# A nanobody against a DUF448 domain protein

The surface this nanobody covered, on a DUF448 domain-containing protein from a Candidatus Rokubacteria bacterium, comprised a helix with small hydrophobic side chains between charged ones, neighbouring strands and loops, and the C-terminal tail.

Target: MKREPRRTCLGCRRARPKQTLVRLVRGRDGVVVTDSRGVVGGRGAWVCPDDPCLARALSRARLTHAFRRPCEASAELAVVVRAVARRGVGAPPCEVSL

Starting binder: QVQLVESGGGLVQAGGSLRLSCVVSGSVSSNNHMGWYRQAPGKQRELVAAIVLGDITDYVDSVKGRFTISKDNAKKTVYLQMNSLKPEDTADYFCNLFNVYSSRGRVWGQGTQVTVSS

Predicted complex (target, then binder):
């Protein structure tokens, strides 16, 4: 029986099964984004998609500490993290069109 | 060049309803999401509702169950249906395109005022 990989949530600081968390990465311009497909190399941070964890995790100070570099995050990042969790890791992206 | 034009605001009594529209002109990237924001006098602009990742909607807790965001791709329009309005919903309402992969390229409309009288 395989052990489930675990990661520490940046918000609550507890180890959780990796599949219950959303991975964050720092992009080239310093903006923190989701890595829902798990394909971006480099340092990642992990967060529960729960409001208390998101409020704690997505602060500039906590992100900067986690990535060891200056970080920016849009005000909408929490919304996208929750959406990624609802769609499921590895699910194909829905087309966004207008 | 992308432009956003909000409409549908006005004066309404508490308990009433309004539907806001946001017409999008120009080309919109698949990496953009749409949100409705509001700003009361002396307050910071806050996200109220969003459509992200195609069709996933999300709302701030104070409007859940009362407000509904939707879109019509053929009309290039995003709507905010606001029901059971309260005086605390009084604000300028703005639609916005946002992209969580870049801090740049955010586009705002002029806004539409909603006033809810008690």
């Amino acid at each position: 029986m395989k052990r489930e990989p675990r990661r520490t949530c940046l918000g609550c600081r507890r180890a959780r099964p990796k599949q219950t968390l959303v991975r964050l990465v720092r992009g080239r311009d310093g903006v923190v984004v989701t890595d829902s497909r798990g394909v971006v190399g480099g340092r990642g941070a992990w967060v529960c998609p729960d409001d208390p964890c998101l409020a704690r995790a997505l602060s500039r100070a906590r992100l900067t500490h986690a990535f060891r570099r200056p970080c920016e995050a849009s005000a909408e990042l929490a919304v996208v993290v929750r959406a990624v969790a609802r769609r499921g890791v590895g699910a194909p992206p829905c087309e966004v069109s207008l | 060049q992308v432009q956003l034009v909000e409409s549908g605001g006005g004066l309404v009594q508490a308990g009433g309803s309004l539907r806001l529209s946001c017409v999008v002109s120009g080309s919109v990237s698949s990496n953009n999401h749409m949100g409705w924001y509001r700003q009361a006098p002396g307050k910071q602009r806050e996200l109220v509702a969003a459509i992200v990742l195609g069709d996933i909607t999300d709302y701030v807790d104070s409007v859940k169950g009362r407000f509904t965001i939707s879109k019509d791709n053929a009309k290039k329009t995003v709507y905010l249906q606001m029901n059971s309005l309260k005086p605390e919903d009084t604000a300028d309402y703005f639609c916005n395109l946002f992209n969580v992969y870049s801090s740049r390229g955010r586009v705002w409309g002029q806004g539409t005022q909603v006033t809810v009288s008690s």

Numbering is sequential along each chain, with no antibody scheme applied. Nothing was measured: all structures and binding effects were computed.

## 1. Position 53

The opening substitution was L to V at position 53, in CDR2, where leucine rested on target A83 and V84. With valine in the binder, predicted affinity fell. The backbone hydrogen-bonded to target R87, but both hydrophobic contacts disappeared, probably because valine was too short.

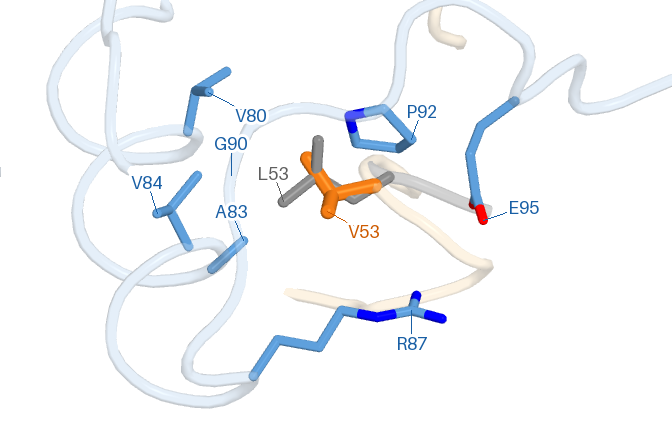
L53V near target A83, V84 and R87, with the old side chain gray, the new orange and the target blue. In every panel, a dashed line is a polar contact in that particular model; the text counts only contacts that most of the models share.

## 2. Position 30

S to M at position 30 replaced a CDR1 serine that grazed target V96. Predicted affinity improved, making this the current lead. Methionine found no stable partner, and framework K71 and N73 left target L98, so the contacts did not explain the gain.

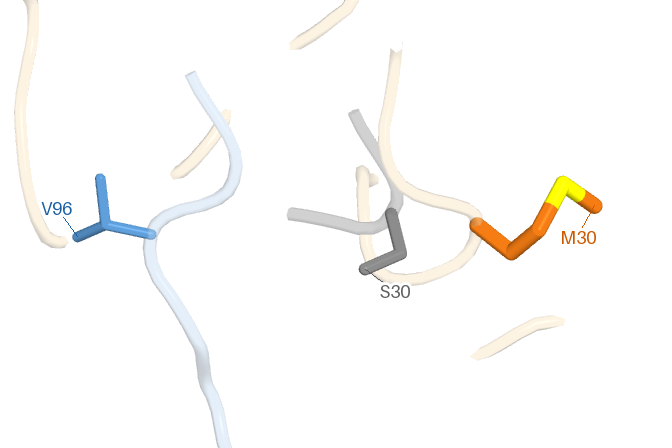
S30M near target V96.

## 3. Positions 53 and 58

L to Y at position 53 came with D to W at position 58. Leucine had contacted target A83, V84 and R87; aspartate had touched V79 and salt-bridged R82 and R86. Modelled engagement was reduced. The binder shifted, tyrosine additionally reached target C94, and tryptophan kept only V79. Added bulk or lost charge pairing could have been responsible.

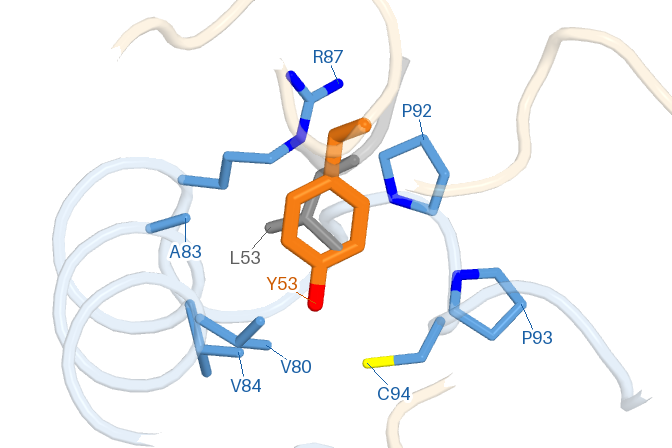
L53Y among target A83, V84, R87 and C94.

## 4. Positions 29 and 99

S to T at position 29 and N to D at position 99 altered residues without stable target contacts. Under this pair, predicted binding was about the same, and the current lead stayed. The pose shifted, but threonine only brushed target V96 and aspartate found no partner.

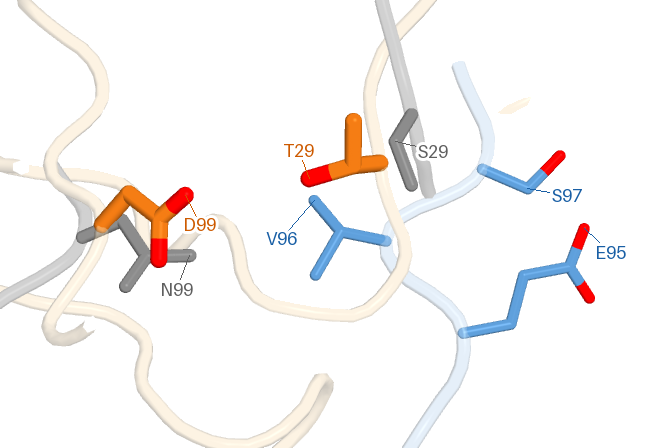
S29T and N99D with target E95, V96 and S97.

## 5. Positions 52, 58 and 98

This step combined V to Y at position 52, D to E at position 58 and F to Y at position 98. The original residues had contacted the target helix: valine at V80 and A83, aspartate at V79, R82 and R86, phenylalanine at E76. Predicted affinity dropped. The binder docked differently, with Y52 on target V80, E58 at A83 and R86, and Y98 hydrogen-bonded to D29 and the V31 backbone. Those bonds apparently did not compensate for the rearrangement.

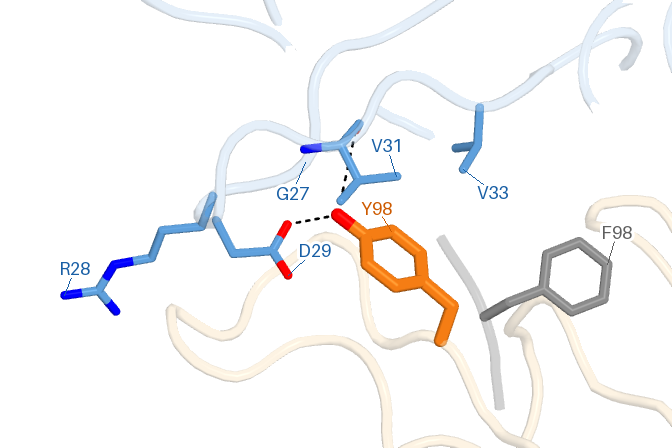
F98Y near target D29, V31 and V33, with the old binder laid onto the new pose.

## 6. Positions 56 and 98

I to V at position 56 shortened a side chain lying on target A83 and R86, while F to E at position 98 replaced the ring against target E76. Predicted affinity diminished sharply, and no reliable binding mode emerged. Repulsion between the two glutamates was a plausible, unisolated cause.

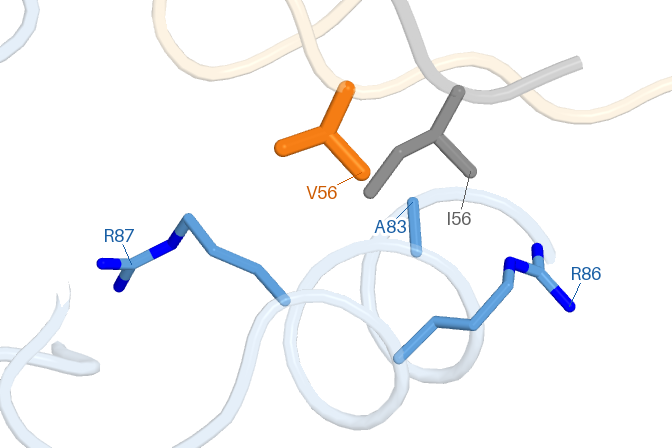
I56V near target A83, R86 and R87.

## 7. Positions 53, 98 and 102

Next came L to F at position 53, F to H at position 98 and S to D at position 102. Leucine had met target A83, V84 and R87, phenylalanine had met E76, and serine had skimmed D29. Computed engagement was greatly reduced. The binder could not be placed with confidence, leaving no contacts to interpret.

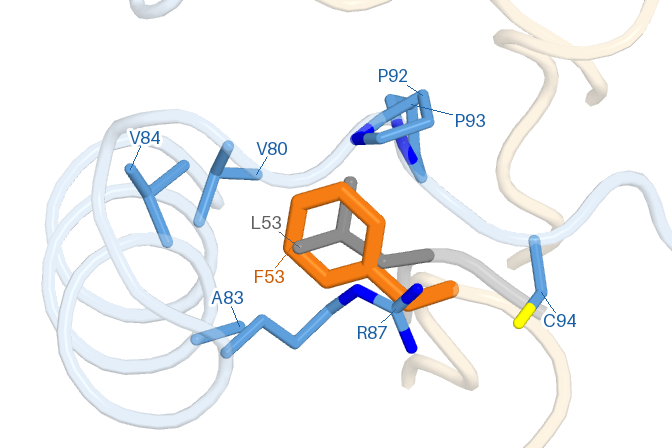
L53F among target A83, V84 and R87.

## 8. Position 100

V to I at position 100 enlarged a CDR3 residue sitting on target V33 and V80. Predicted binding was better, and this became the current lead. In a shifted pose, isoleucine also reached target S74 and L77. Its extra carbon probably filled the space between strand and helix, although binder D61 now approached the like-charged target D51.

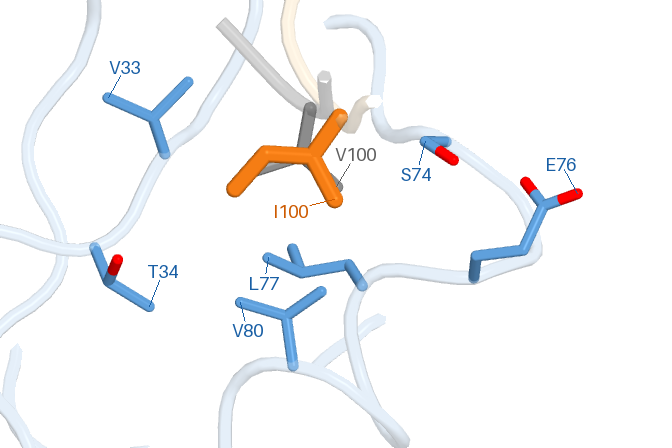
V100I among target V33, S74, L77 and V80.

## 9. Positions 100 and 101

I to T at position 100 altered that same isoleucine, alongside Y to W at position 101, where tyrosine lay on target V33. With both in place, predicted affinity fell. Threonine kept only target V33 and V80, tryptophan merely grazed D29, V31 and V33, and binder V52 left V80. Thinner hydrophobic packing was the likely cost.

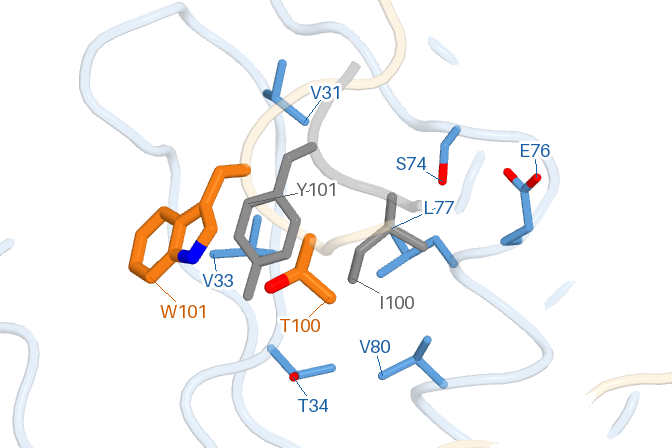
I100T and Y101W near target V31, V33, L77 and V80.

## 10. Positions 50 and 56

A to V at position 50 and I to E at position 56 changed an alanine just touching target V79 and an isoleucine against A83, R86 and R87. Predicted affinity declined steeply. Valine settled on target V79 and glutamate salt-bridged R86, but the binder shifted, and its V52, L53 and I100 each lost a hydrophobic contact. New contacts elsewhere seemed a poor exchange.

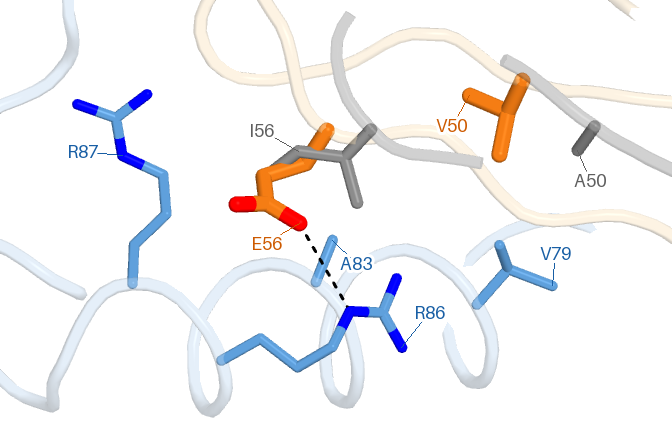
I56E and A50V along target V79, A83, R86 and R87.

## 11. Positions 58, 100 and 104

D to E at position 58 accompanied I to V at position 100 and R to S at position 104. Aspartate had engaged target V79 and R82, and isoleucine V33, S74, L77 and V80; arginine had no stable partner. Modelled engagement weakened. In a shifted pose, glutamate added a salt bridge to target R86 and the serine backbone bonded to D29, but valine retained only V80. Undoing step 8 probably contributed.

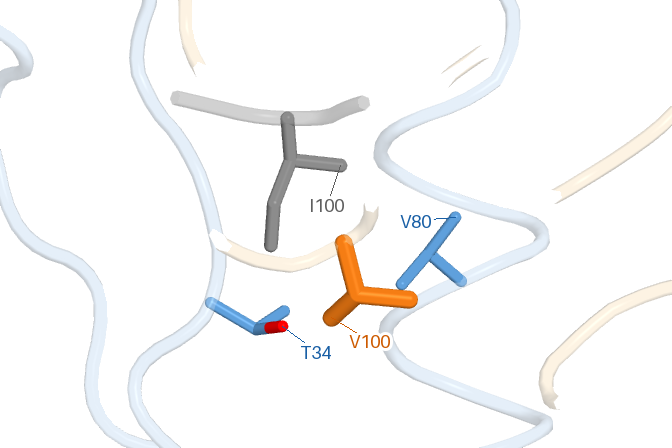
I100V near target T34 and V80, with the old binder laid onto the new pose.

## 12. Positions 34 and 102

M to L at position 34 and S to D at position 102 involved residues then making no lasting target contact. Predicted binding was better, and both were carried forward. Neither new residue gained a partner, so the improvement went unexplained.

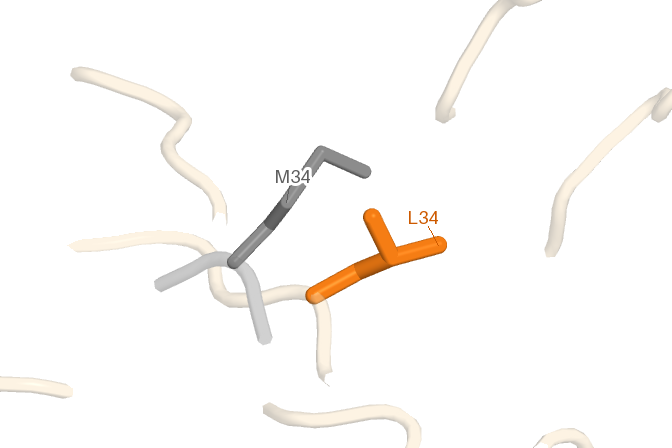
M34L, with no target residue close enough to draw.

## 13. Positions 31 and 54

N to F at position 31 and G to L at position 54 also changed residues without stable target contacts. Predicted affinity fell heavily, with no dependable pose. Glycine permits backbone angles that leucine resists, so CDR2 may have been distorted, though the phenylalanine could equally have interfered.

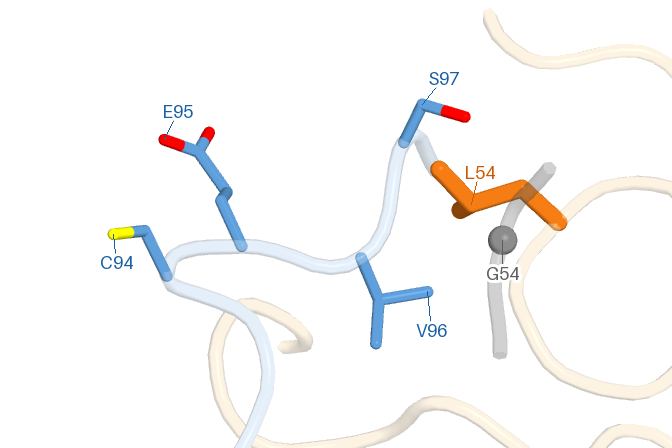
G54L near target C94 through S97.

## 14. Positions 28, 33 and 103

This step joined V to T at position 28, H to F at position 33 and S to E at position 103. Only histidine had touched the target, lightly, at V80. Predicted affinity improved, and all three entered the current lead. Phenylalanine covered target E76, V79 and V80, glutamate met V33 and hydrogen-bonded to S74, and threonine stayed free. The pose shifted, bringing binder N32 and L34 to target E95 and L98, and moving I100 from V33 to T34. A nonpolar ring plausibly suited the helix valines, but no substitution was tested alone.

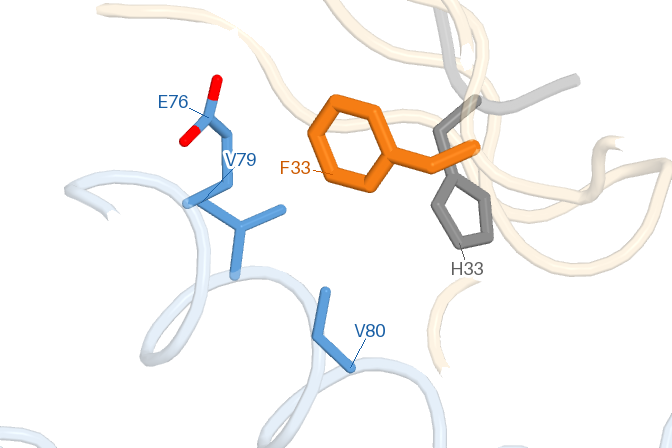
H33F near target E76, V79 and V80.

## 15. Positions 55 and 56

D to M at position 55 replaced an aspartate salt-bridged to target R87, and I to L at position 56 reshaped the neighbour on A83, R86 and R87. Computed engagement was much reduced. Both positions lost target R87, and binder N32, I100 and Y101 each lost a contact, suggesting a wider loosening.

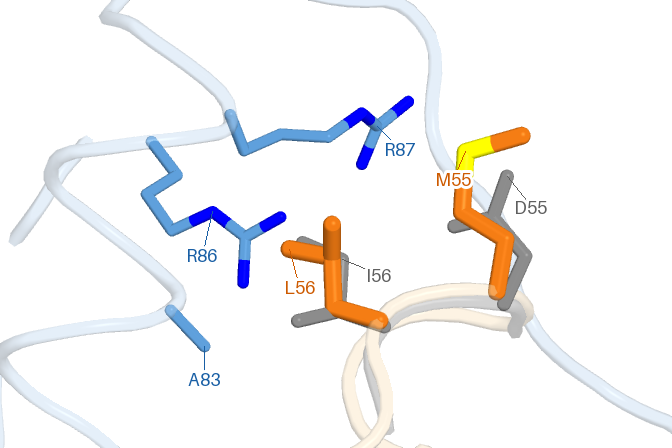
I56L and D55M near target A83, R86 and R87.

## 16. Position 55

D to E at position 55 lengthened the acid paired with target R87. Predicted binding was essentially unaffected, and the current lead stayed. The salt bridge vanished, as did hydrogen bonds from binder N32 and L53, while binder N31 bonded to the backbone of target L98. The bridge therefore seemed dispensable.

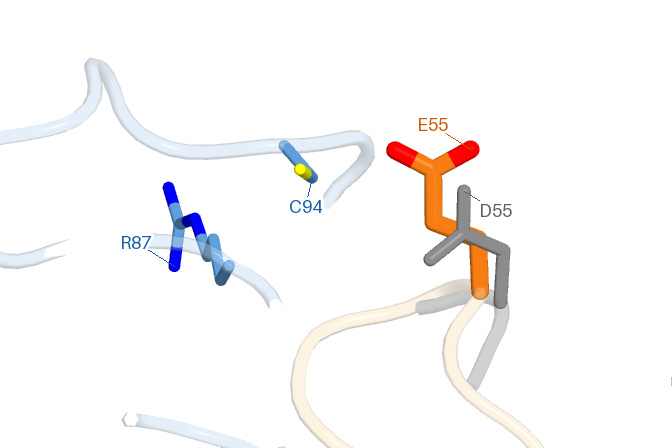
D55E near target R87 and C94.

## 17. Positions 55 and 102

D to E at position 55 again changed the partner of target R87, now with D to E at position 102, where aspartate brushed target V33. Predicted affinity fell. E55 only grazed target P92, E102 had no stable contact, and binder R104 left target D29. Given step 16, the longer acid at 102 was the likelier culprit, at least in this combination.

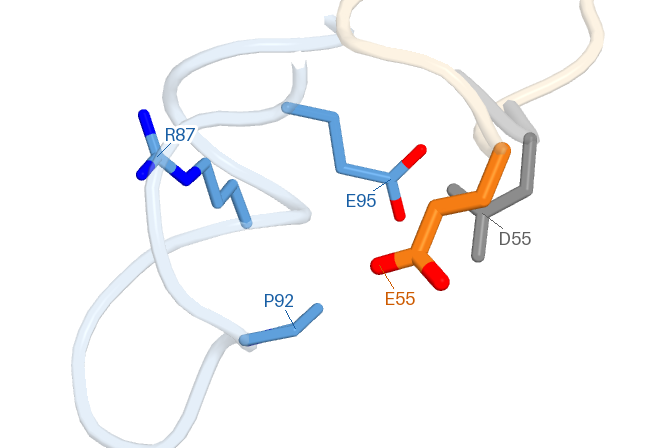
D55E near target R87, P92 and E95.

## 18. Positions 33, 58 and 98

F to N at position 33, D to Y at position 58 and F to H at position 98 came together. F33 had covered target E76, V79 and V80, D58 had met V79 and R82, and F98 had met E76. Predicted affinity diminished greatly. In a different pose, asparagine skimmed target V33, tyrosine lay on V79 and A83, and histidine moved to D29 and V31. Losing both phenylalanines probably loosened the hold on the helix.

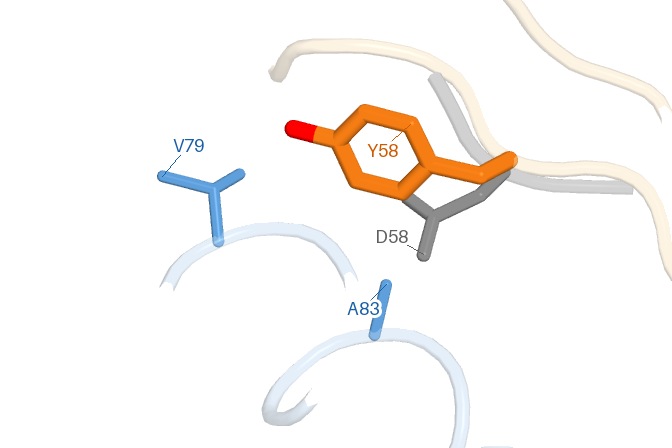
D58Y near target V79 and A83, with the old binder laid onto the new pose.

## 19. Position 58

D to Y at position 58 alone replaced the aspartate touching target V79 and salt-bridging R82. Modelled engagement was comparable, so the current lead stayed. Tyrosine kept target V79 without the bridge, and binder N31 bonded to the backbone of target L98. This pointed to the phenylalanine substitutions as the main trouble in step 18.

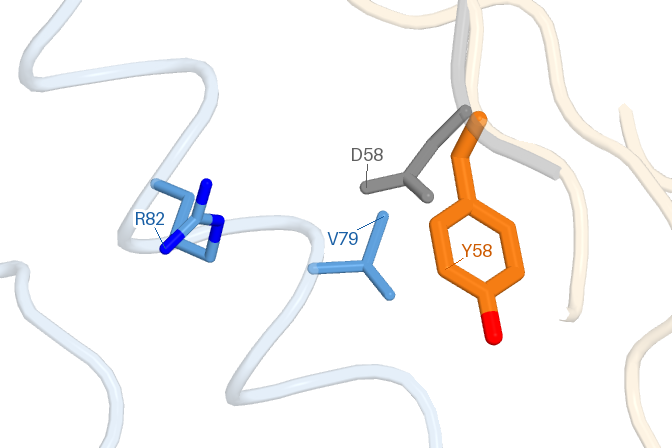
D58Y near target V79 and R82.

## What this target wants

The best design came from step 14, carrying V28T, S30M, H33F, M34L, V100I, S102D and S103E. Its interface was confidently modelled, and it was predicted to bind far better than the starting nanobody.

Final binder: QVQLVESGGGLVQAGGSLRLSCVVSGSTSMNNFLGWYRQAPGKQRELVAAIVLGDITDYVDSVKGRFTISKDNAKKTVYLQMNSLKPEDTADYFCNLFNIYDERGRVWGQGTQVTVSS

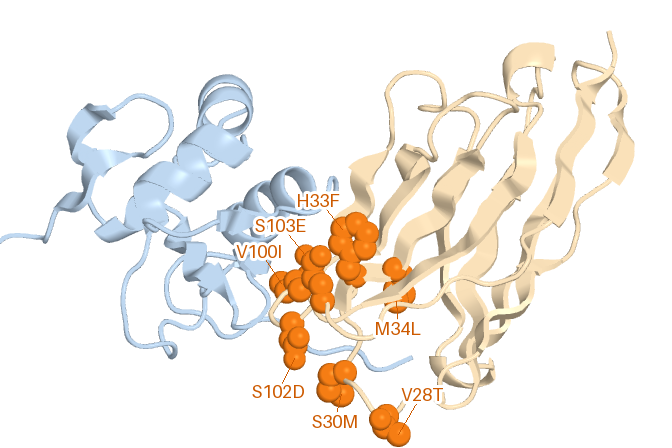
The whole final complex, target pale blue and binder pale orange, with side chains that differ from the start as orange spheres.

The predictions favored well-fitted hydrophobic cover along the target helix: binder F33 and F98 around target E76, I100 on V80, and L53 and I56 across A83 to R87. Single substitutions supported leucine over valine at 53 and isoleucine over valine at 100; evidence for the others came from combinations.

Polar contacts framed this core, with binder Y37 and R106 at target E76 and binder E103 at target S74. Binder M30, N32 and L34 met the target's tail. The salt bridges from binder D55 and D58 could each be lost at little predicted cost.

The predictions discouraged shortening binder residues 53 or 100, and disfavored every combination that replaced F33, L53, I56 or F98 or added bulk at 31 and 54 together. Extra polar bonds did not appear to repay lost hydrophobic packing.